# Designing a minibinder against a YqgE/AlgH family protein

The binder covers a patch of loops and a short helical stretch, mixing hydrophobic and polar side chains, on a YqgE/AlgH family protein from a Saprospiraceae bacterium. All structures and binding effects here are predicted, not measured.

Target: MKIVAGKLLVSEPFMLDPNFKRSVILICDHHEEDGTIGFVLNKTINMKINDLLATFPTFDANVYYGGPVQTDTIHYIHTLGDLLPNSVEIMEGVWFGGDFDELKNLANLELLEAKDIRFFVGYTGWSAGQLHNEIITKSWFLAEGDFNYVFNHKYLKTMWTDVLQHEGGTKSVIGQIPRLVSLS

Starting binder, 89 residues: SRERRREELRRKIEEALEELERNSDAESVAELFGRFAILVFQASLDFDSPSLLEQFEVMKEARDRYPGNPEAIRVPLKARFEFLLEFLE

Here is the predicted structure of the unmutated complex.
Amino acid sequence: MKIVAGKLLVSEPFMLDPNFKRSVILICDHHEEDGTIGFVLNKTINMKINDLLATFPTFDANVYYGGPVQTDTIHYIHTLGDLLPNSVEIMEGVWFGGDFDELKNLANLELLEAKDIRFFVGYTGWSAGQLHNEIITKSWFLAEGDFNYVFNHKYLKTMWTDVLQHEGGTKSVIGQIPRLVSLS
Amino acid sequence: SRERRREELRRKIEEALEELERNSDAESVAELFGRFAILVFQASLDFDSPSLLEQFEVMKEARDRYPGNPEAIRVPLKARFEFLLEFLE
């Protein structure tokens, strides 16, 4: 399985970094010479888009934690590639970015629904070759992407286990390892 | 390291407090409200302290008390940044 946009990265069960414990990352862009960017899909925060962007039109949508890089920046993935110029397709029916002024216009015209979009603060990034090495050393497992993991919120609590079990074999056994209790 | 994360968060909070002191207009307070939310979330994660998230709930209630008037929460927002800074001491 190759590193490409639309694939998932699943953290190894004993990862200590609190940003990535039991996390699932959607790969949004990958270049062999430039590296990789992605968003953590399964870390919720209790924030709405209007909490963070006061100038965004009134819109009732949650914001998610995409990763520790540039947490002062908001990104979005959506299903509206036909309506948002300069969007980049990640996988079938899933798009990254696009013109922010047009996104605001869609929201003002009530053509944007919460089910069409996910907002993220920050992102996760790897330099060239870094992600490949982390996969070889088993810090991350590659898995197939699925539209429902991206947009269906019922998977948020169980996504790490669900993705590993769906992959089968050794990954399915790994997905049964219980969450470690933090010692404080 | 945990100590490096503590110092990094403290520095960001101190910068936010300085900005809040200089700029108290509606847009600046609204932006700093969002920055507080992110910083308290990161602290709750880095220091395994999920109870810190209650501080953002307090701020959401304060904001909701004064709809359309972000300047009204400047004082409680400053107090919540100061609380988070003390937690990180």

Each candidate is built from and compared with the reference, the best design so far. Residues belong to the binder unless marked as the target's.

## Helix 2 and its surroundings

Problem: What does p.Phe33Trp + p.Asp48Gly do?

Solution: The pair is expected to reduce affinity. Phe33 in helix 2 grazes target Asp51, and loop residue Asp48 grazes target Ser182. The candidate has no reliable pose, so the cause is unclear.

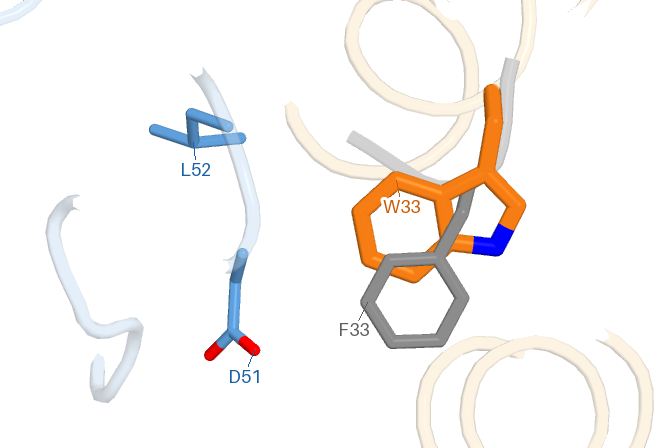
p.Phe33Trp near target Asp51 and Leu52, with the old side chain gray, the new orange and target residues blue. In every panel, a dashed line is a polar contact in that particular model; some don't hold up in repeat predictions, and the text doesn't count them.

Problem: How does p.Phe36Leu fare?

Solution: Expected affinity is essentially unchanged, and the reference stands. Neither side chain makes steady target contact from this helix 2 position, though Arg5 stops packing against target Pro18.

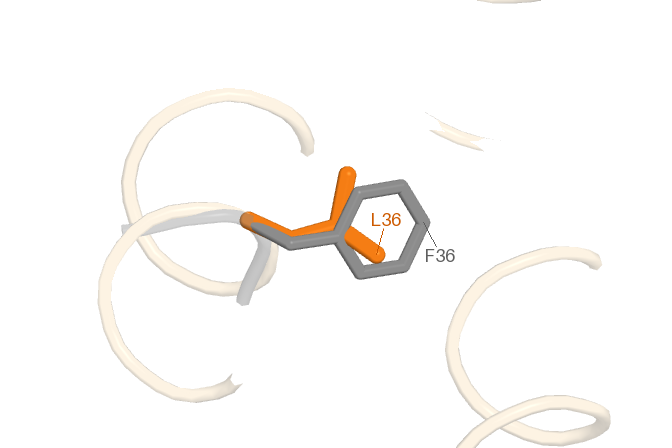
p.Phe36Leu, with no target residue close enough to draw.

Problem: What follows from p.Gly34Tyr + p.Ala37Asp + p.Gln42Gly + p.Leu45Ile?

Solution: These helix 2 replacements are expected to reduce affinity. Originally, Gly34 skims target Asp51 and Leu52, Ala37 meets target Met47, Gln42 hydrogen-bonds to target Asn19 and Tyr65, and Leu45 rests on target Pro18. The new pose is too uncertain to show what goes wrong.

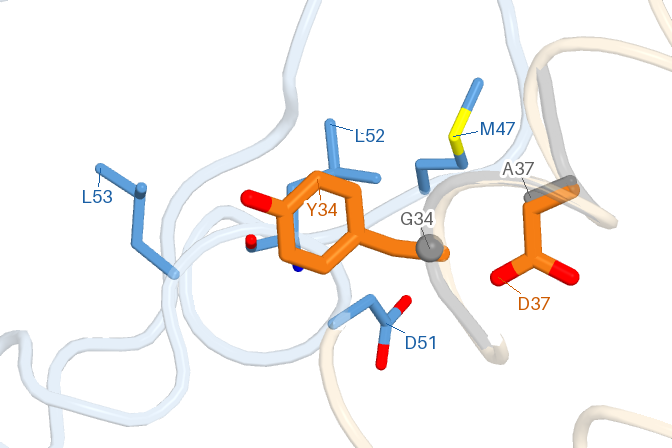
p.Gly34Tyr and p.Ala37Asp laid onto the earlier pose, near target Met47, Asp51 and Leu52.

Problem: And p.Lys12Arg + p.Gln42Leu?

Solution: This candidate is expected to enhance affinity and becomes the reference. In helix 1, Arg12 hydrogen-bonds to target Thr71, whereas lysine had no steady partner. Leu42 trades glutamine's hydrogen bonds for packing against target Tyr65 and Thr71, and Leu45 also reaches that tyrosine. Hydrophobic contact may outweigh the lost polar bonds, including Arg5's salt bridge to target Asp17, but neither replacement is tested alone.

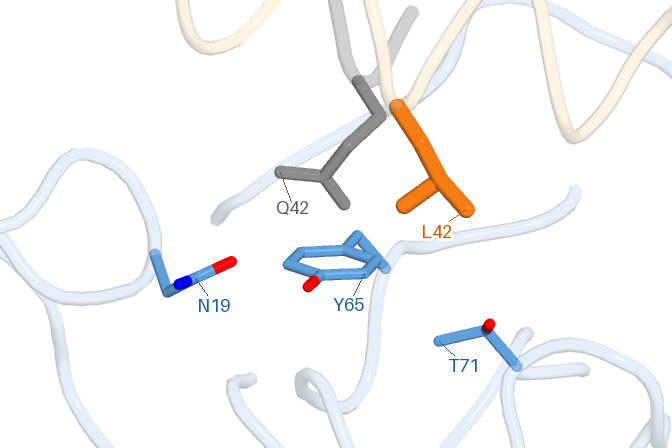
p.Gln42Leu among target Asn19, Tyr65 and Thr71.

## Around target Met47 and Leu52

Problem: What is the effect of p.Phe33Tyr?

Solution: Adding the hydroxyl is expected to reduce affinity. The ring still lies against target Asp51 and now reaches target Met47 too. Partly burying an unpaired hydroxyl may be costly, though the contacts do not settle this.

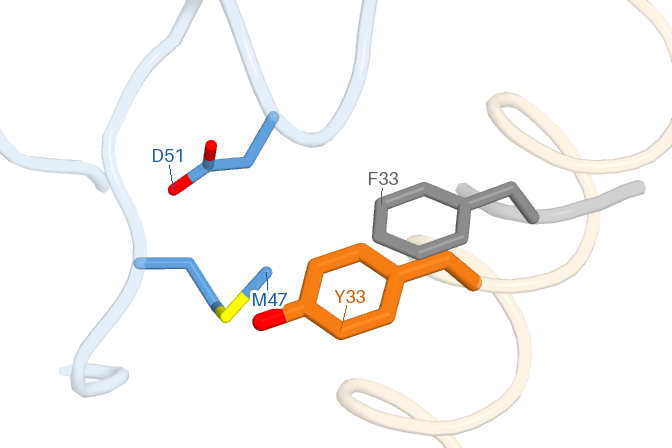
p.Phe33Tyr beside target Met47 and Asp51.

Problem: How does p.Ile38Val compare?

Solution: Valine is expected to enhance affinity and is kept. Both side chains pack from helix 2 against target Leu52 and Val121, so the smaller one perhaps fits this hydrophobic spot more easily.

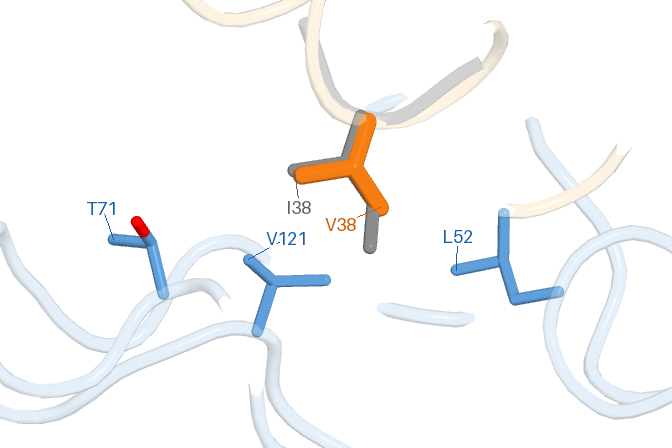
p.Ile38Val with target Leu52, Thr71 and Val121.

Problem: What about p.Ala37Gly?

Solution: The candidate becomes the reference, as it is expected to enhance affinity. Alanine packs against target Met47, which glycine only brushes, and Val38 loses its packing on target Leu52. Lost contacts cannot explain the gain; removing the methyl group may relieve crowding.

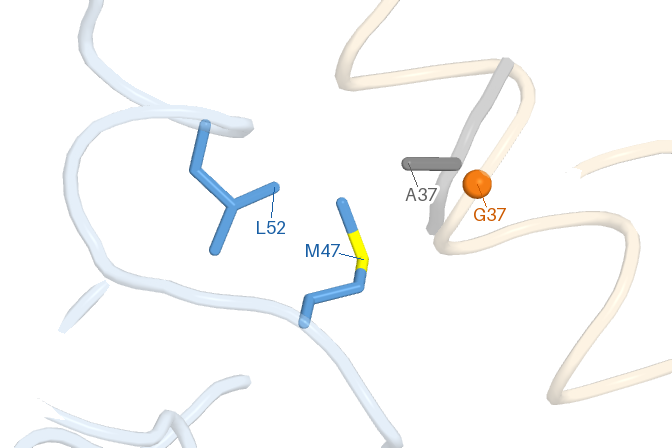
p.Ala37Gly beside target Met47 and Leu52.

Problem: What happens with p.Gly37Phe?

Solution: It is expected to reduce affinity sharply. The ring packs against target Met47, but Phe33 loses target Asp51 and Phe56 in helix 3 loses target Met47. Bulk here seems to push neighbors off their partners.

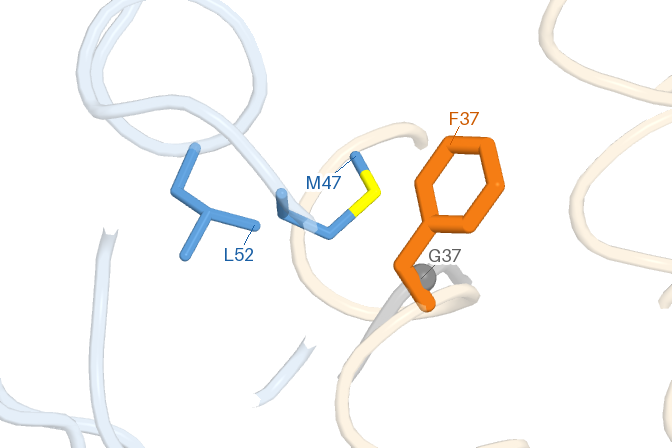
p.Gly37Phe near target Met47 and Leu52.

Problem: How does p.Arg5Tyr + p.Glu31Val + p.Val38Ile + p.Glu57Asp perform?

Solution: Together they are expected to reduce affinity. Tyr5 loses arginine's packing on target Pro18, position 31 stays without a steady partner, and Asp57 keeps glutamate's hydrogen bond to target Asn46. Ile38 regains target Leu52, while Leu42 loses target Thr71 and Leu45 loses target Pro18. The result fits the earlier preference for Val38 without isolating it.

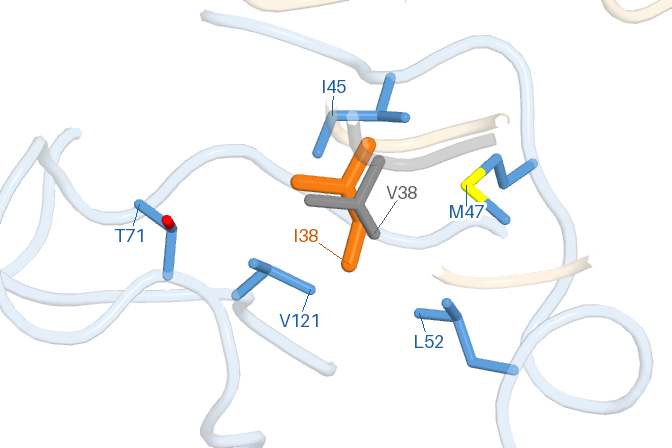
p.Val38Ile among target Ile45, Met47, Leu52, Thr71 and Val121.

## The face around target Tyr65 and the interface rim

Problem: What does p.Phe41Ile change?

Solution: This helix 2 replacement is expected to reduce affinity greatly. Phenylalanine spans target Ile45 and Tyr65; isoleucine keeps the first but swaps the tyrosine for target Met47. Aromatic packing probably matters, since a new salt bridge from Asp48 to target Lys21 does not compensate.

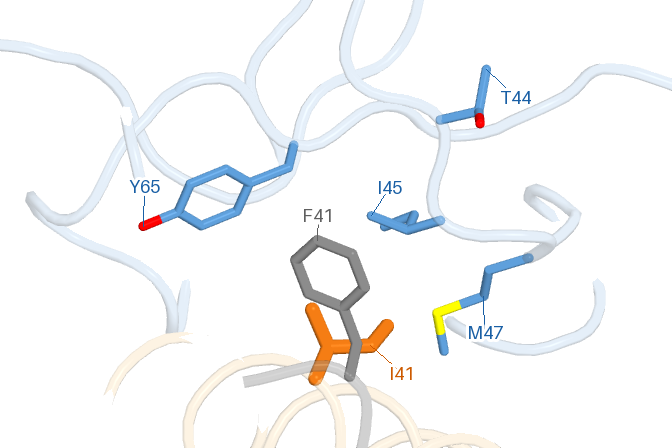
p.Phe41Ile among target Ile45, Met47 and Tyr65.

Problem: What comes of p.Gly37Phe + p.Phe41Ala + p.Leu45Phe + p.Arg63Glu?

Solution: The combination is expected to reduce affinity, and the pose shifts. Phe37 meets target Leu180, Ala41 makes only glancing contacts, and Phe45 settles around target Pro13, Phe14 and Phe141. In helix 3, Arg63's salt bridge to target Asp51 gives way to one between Glu63 and target Arg179. Losing several original contacts at once plausibly dislodges the binder.

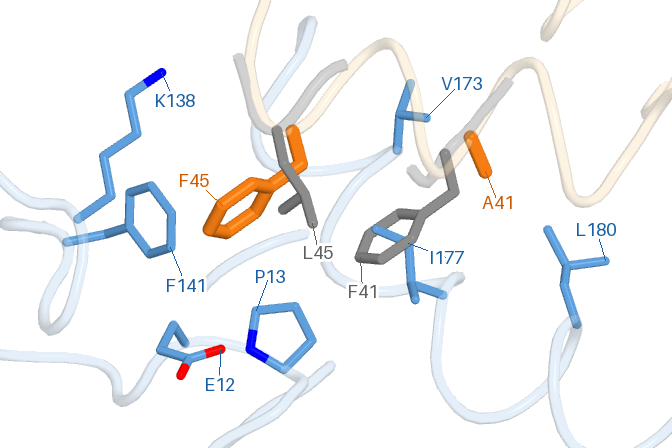
p.Leu45Phe and p.Phe41Ala, with the old binder laid onto the new pose, near target Pro13, Phe141 and Leu180.

Problem: How does p.Leu45His fare?

Solution: Affinity is expected to stay about level, so leucine remains. Histidine keeps the packing on target Pro18 and Tyr65, adds target Asn19 and hydrogen-bonds to the proline's backbone. Leu42 loses target Tyr65, possibly offsetting those gains.

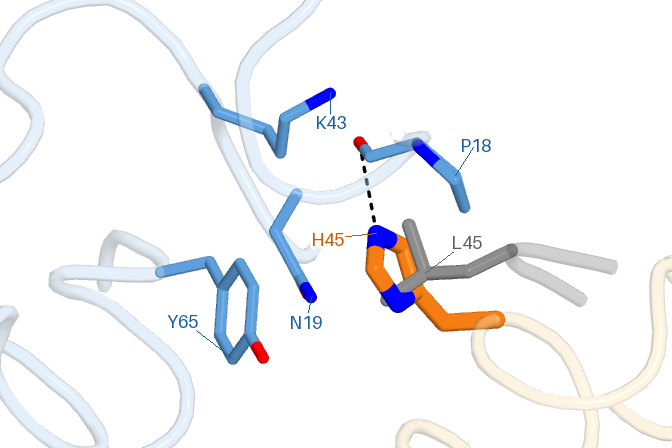
p.Leu45His with target Pro18, Asn19 and Tyr65.

Problem: What results from p.Arg12Asn + p.Gly34Ser?

Solution: These replacements are expected to reduce affinity. The shorter Asn12 loses the hydrogen bond to target Thr71. Unlike glycine, Ser34 packs against target Leu52 and hydrogen-bonds to the backbone there and at target Asp51. Either the lost bond or crowding by serine could be responsible.

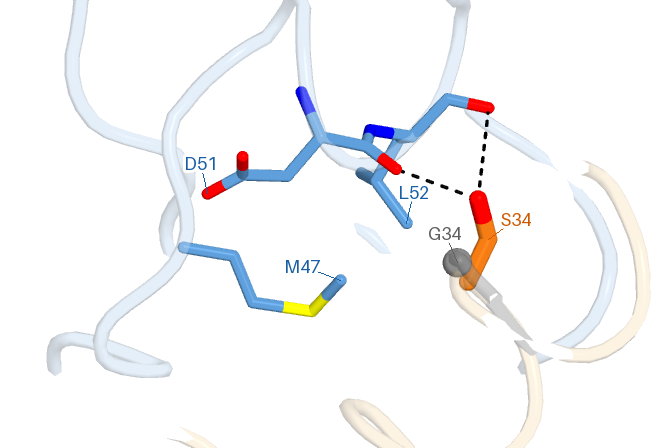
p.Gly34Ser beside target Met47, Asp51 and Leu52.

Problem: And p.Asp46His?

Solution: Histidine is expected to enhance affinity and joins the reference. In helix 2, aspartate grazes target Pro18; histidine also brushes target Asn19 and Tyr65. Such light contacts explain little, though shedding a negative charge may help.

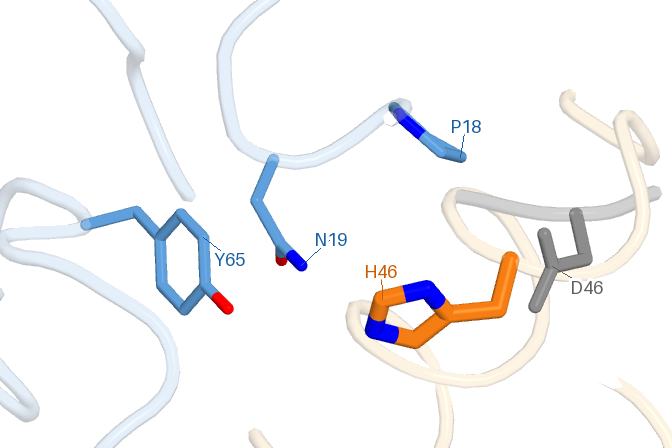
p.Asp46His near target Pro18, Asn19 and Tyr65.

Problem: What does p.Arg5Val + p.Asp25Ser + p.Glu31Lys + p.Glu57Asp do?

Solution: The set is expected to enhance affinity and is carried forward. Arg5 only skims the target, around Asp17, and none of the new residues makes steady contact. His46 gains a hydrogen bond to target Asn19, suggesting an indirect benefit that cannot be assigned to one replacement.

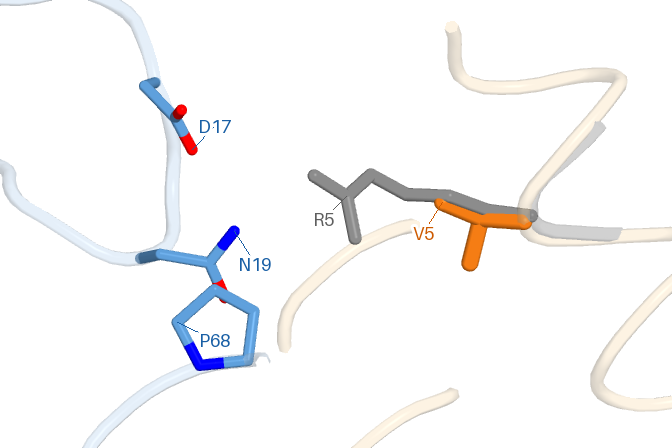
p.Arg5Val near target Asp17, Asn19 and Pro68.

## What the target wants

This last candidate is the best overall, with a confidently modelled interface and a predicted affinity far above the starting binder's.

Final binder: SRERVREELRRRIEEALEELERNSSAESVAKLFGRFGVLVFLASLHFDSPSLLEQFDVMKEARDRYPGNPEAIRVPLKARFEFLLEFLE

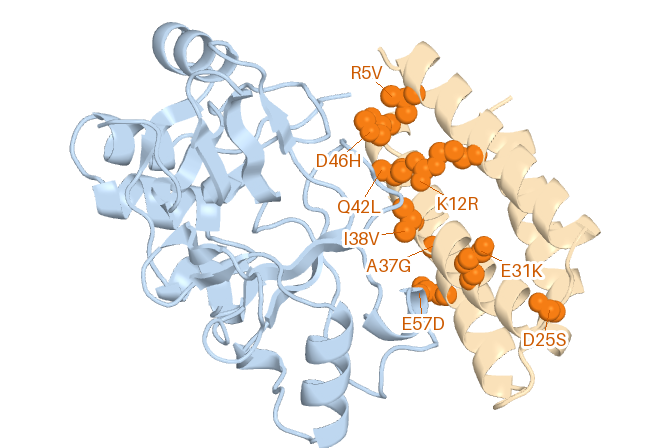
The final complex, with the target pale blue, the binder pale orange and side chains that differ from the start as orange spheres.

The predictions favor a hydrophobic face on helix 2: aromatic Phe41 against target Ile45 and Tyr65, compact Val38 against target Val121, and Leu42 against target Tyr65 and Thr71. Position 45 accepts leucine or histidine over target Pro18, while position 37 does best as glycine. Phe33 and Phe56 pack in the region of target Met47 and Asp51.

Around this core, the favored design places polar partners: Arg12 for target Thr71, His46 for target Asn19 and Arg63 for target Asp51. The predictions argue most strongly against bulk at 37 or trading the ring at 41 for isoleucine, and also against tyrosine at 33 or isoleucine at 38.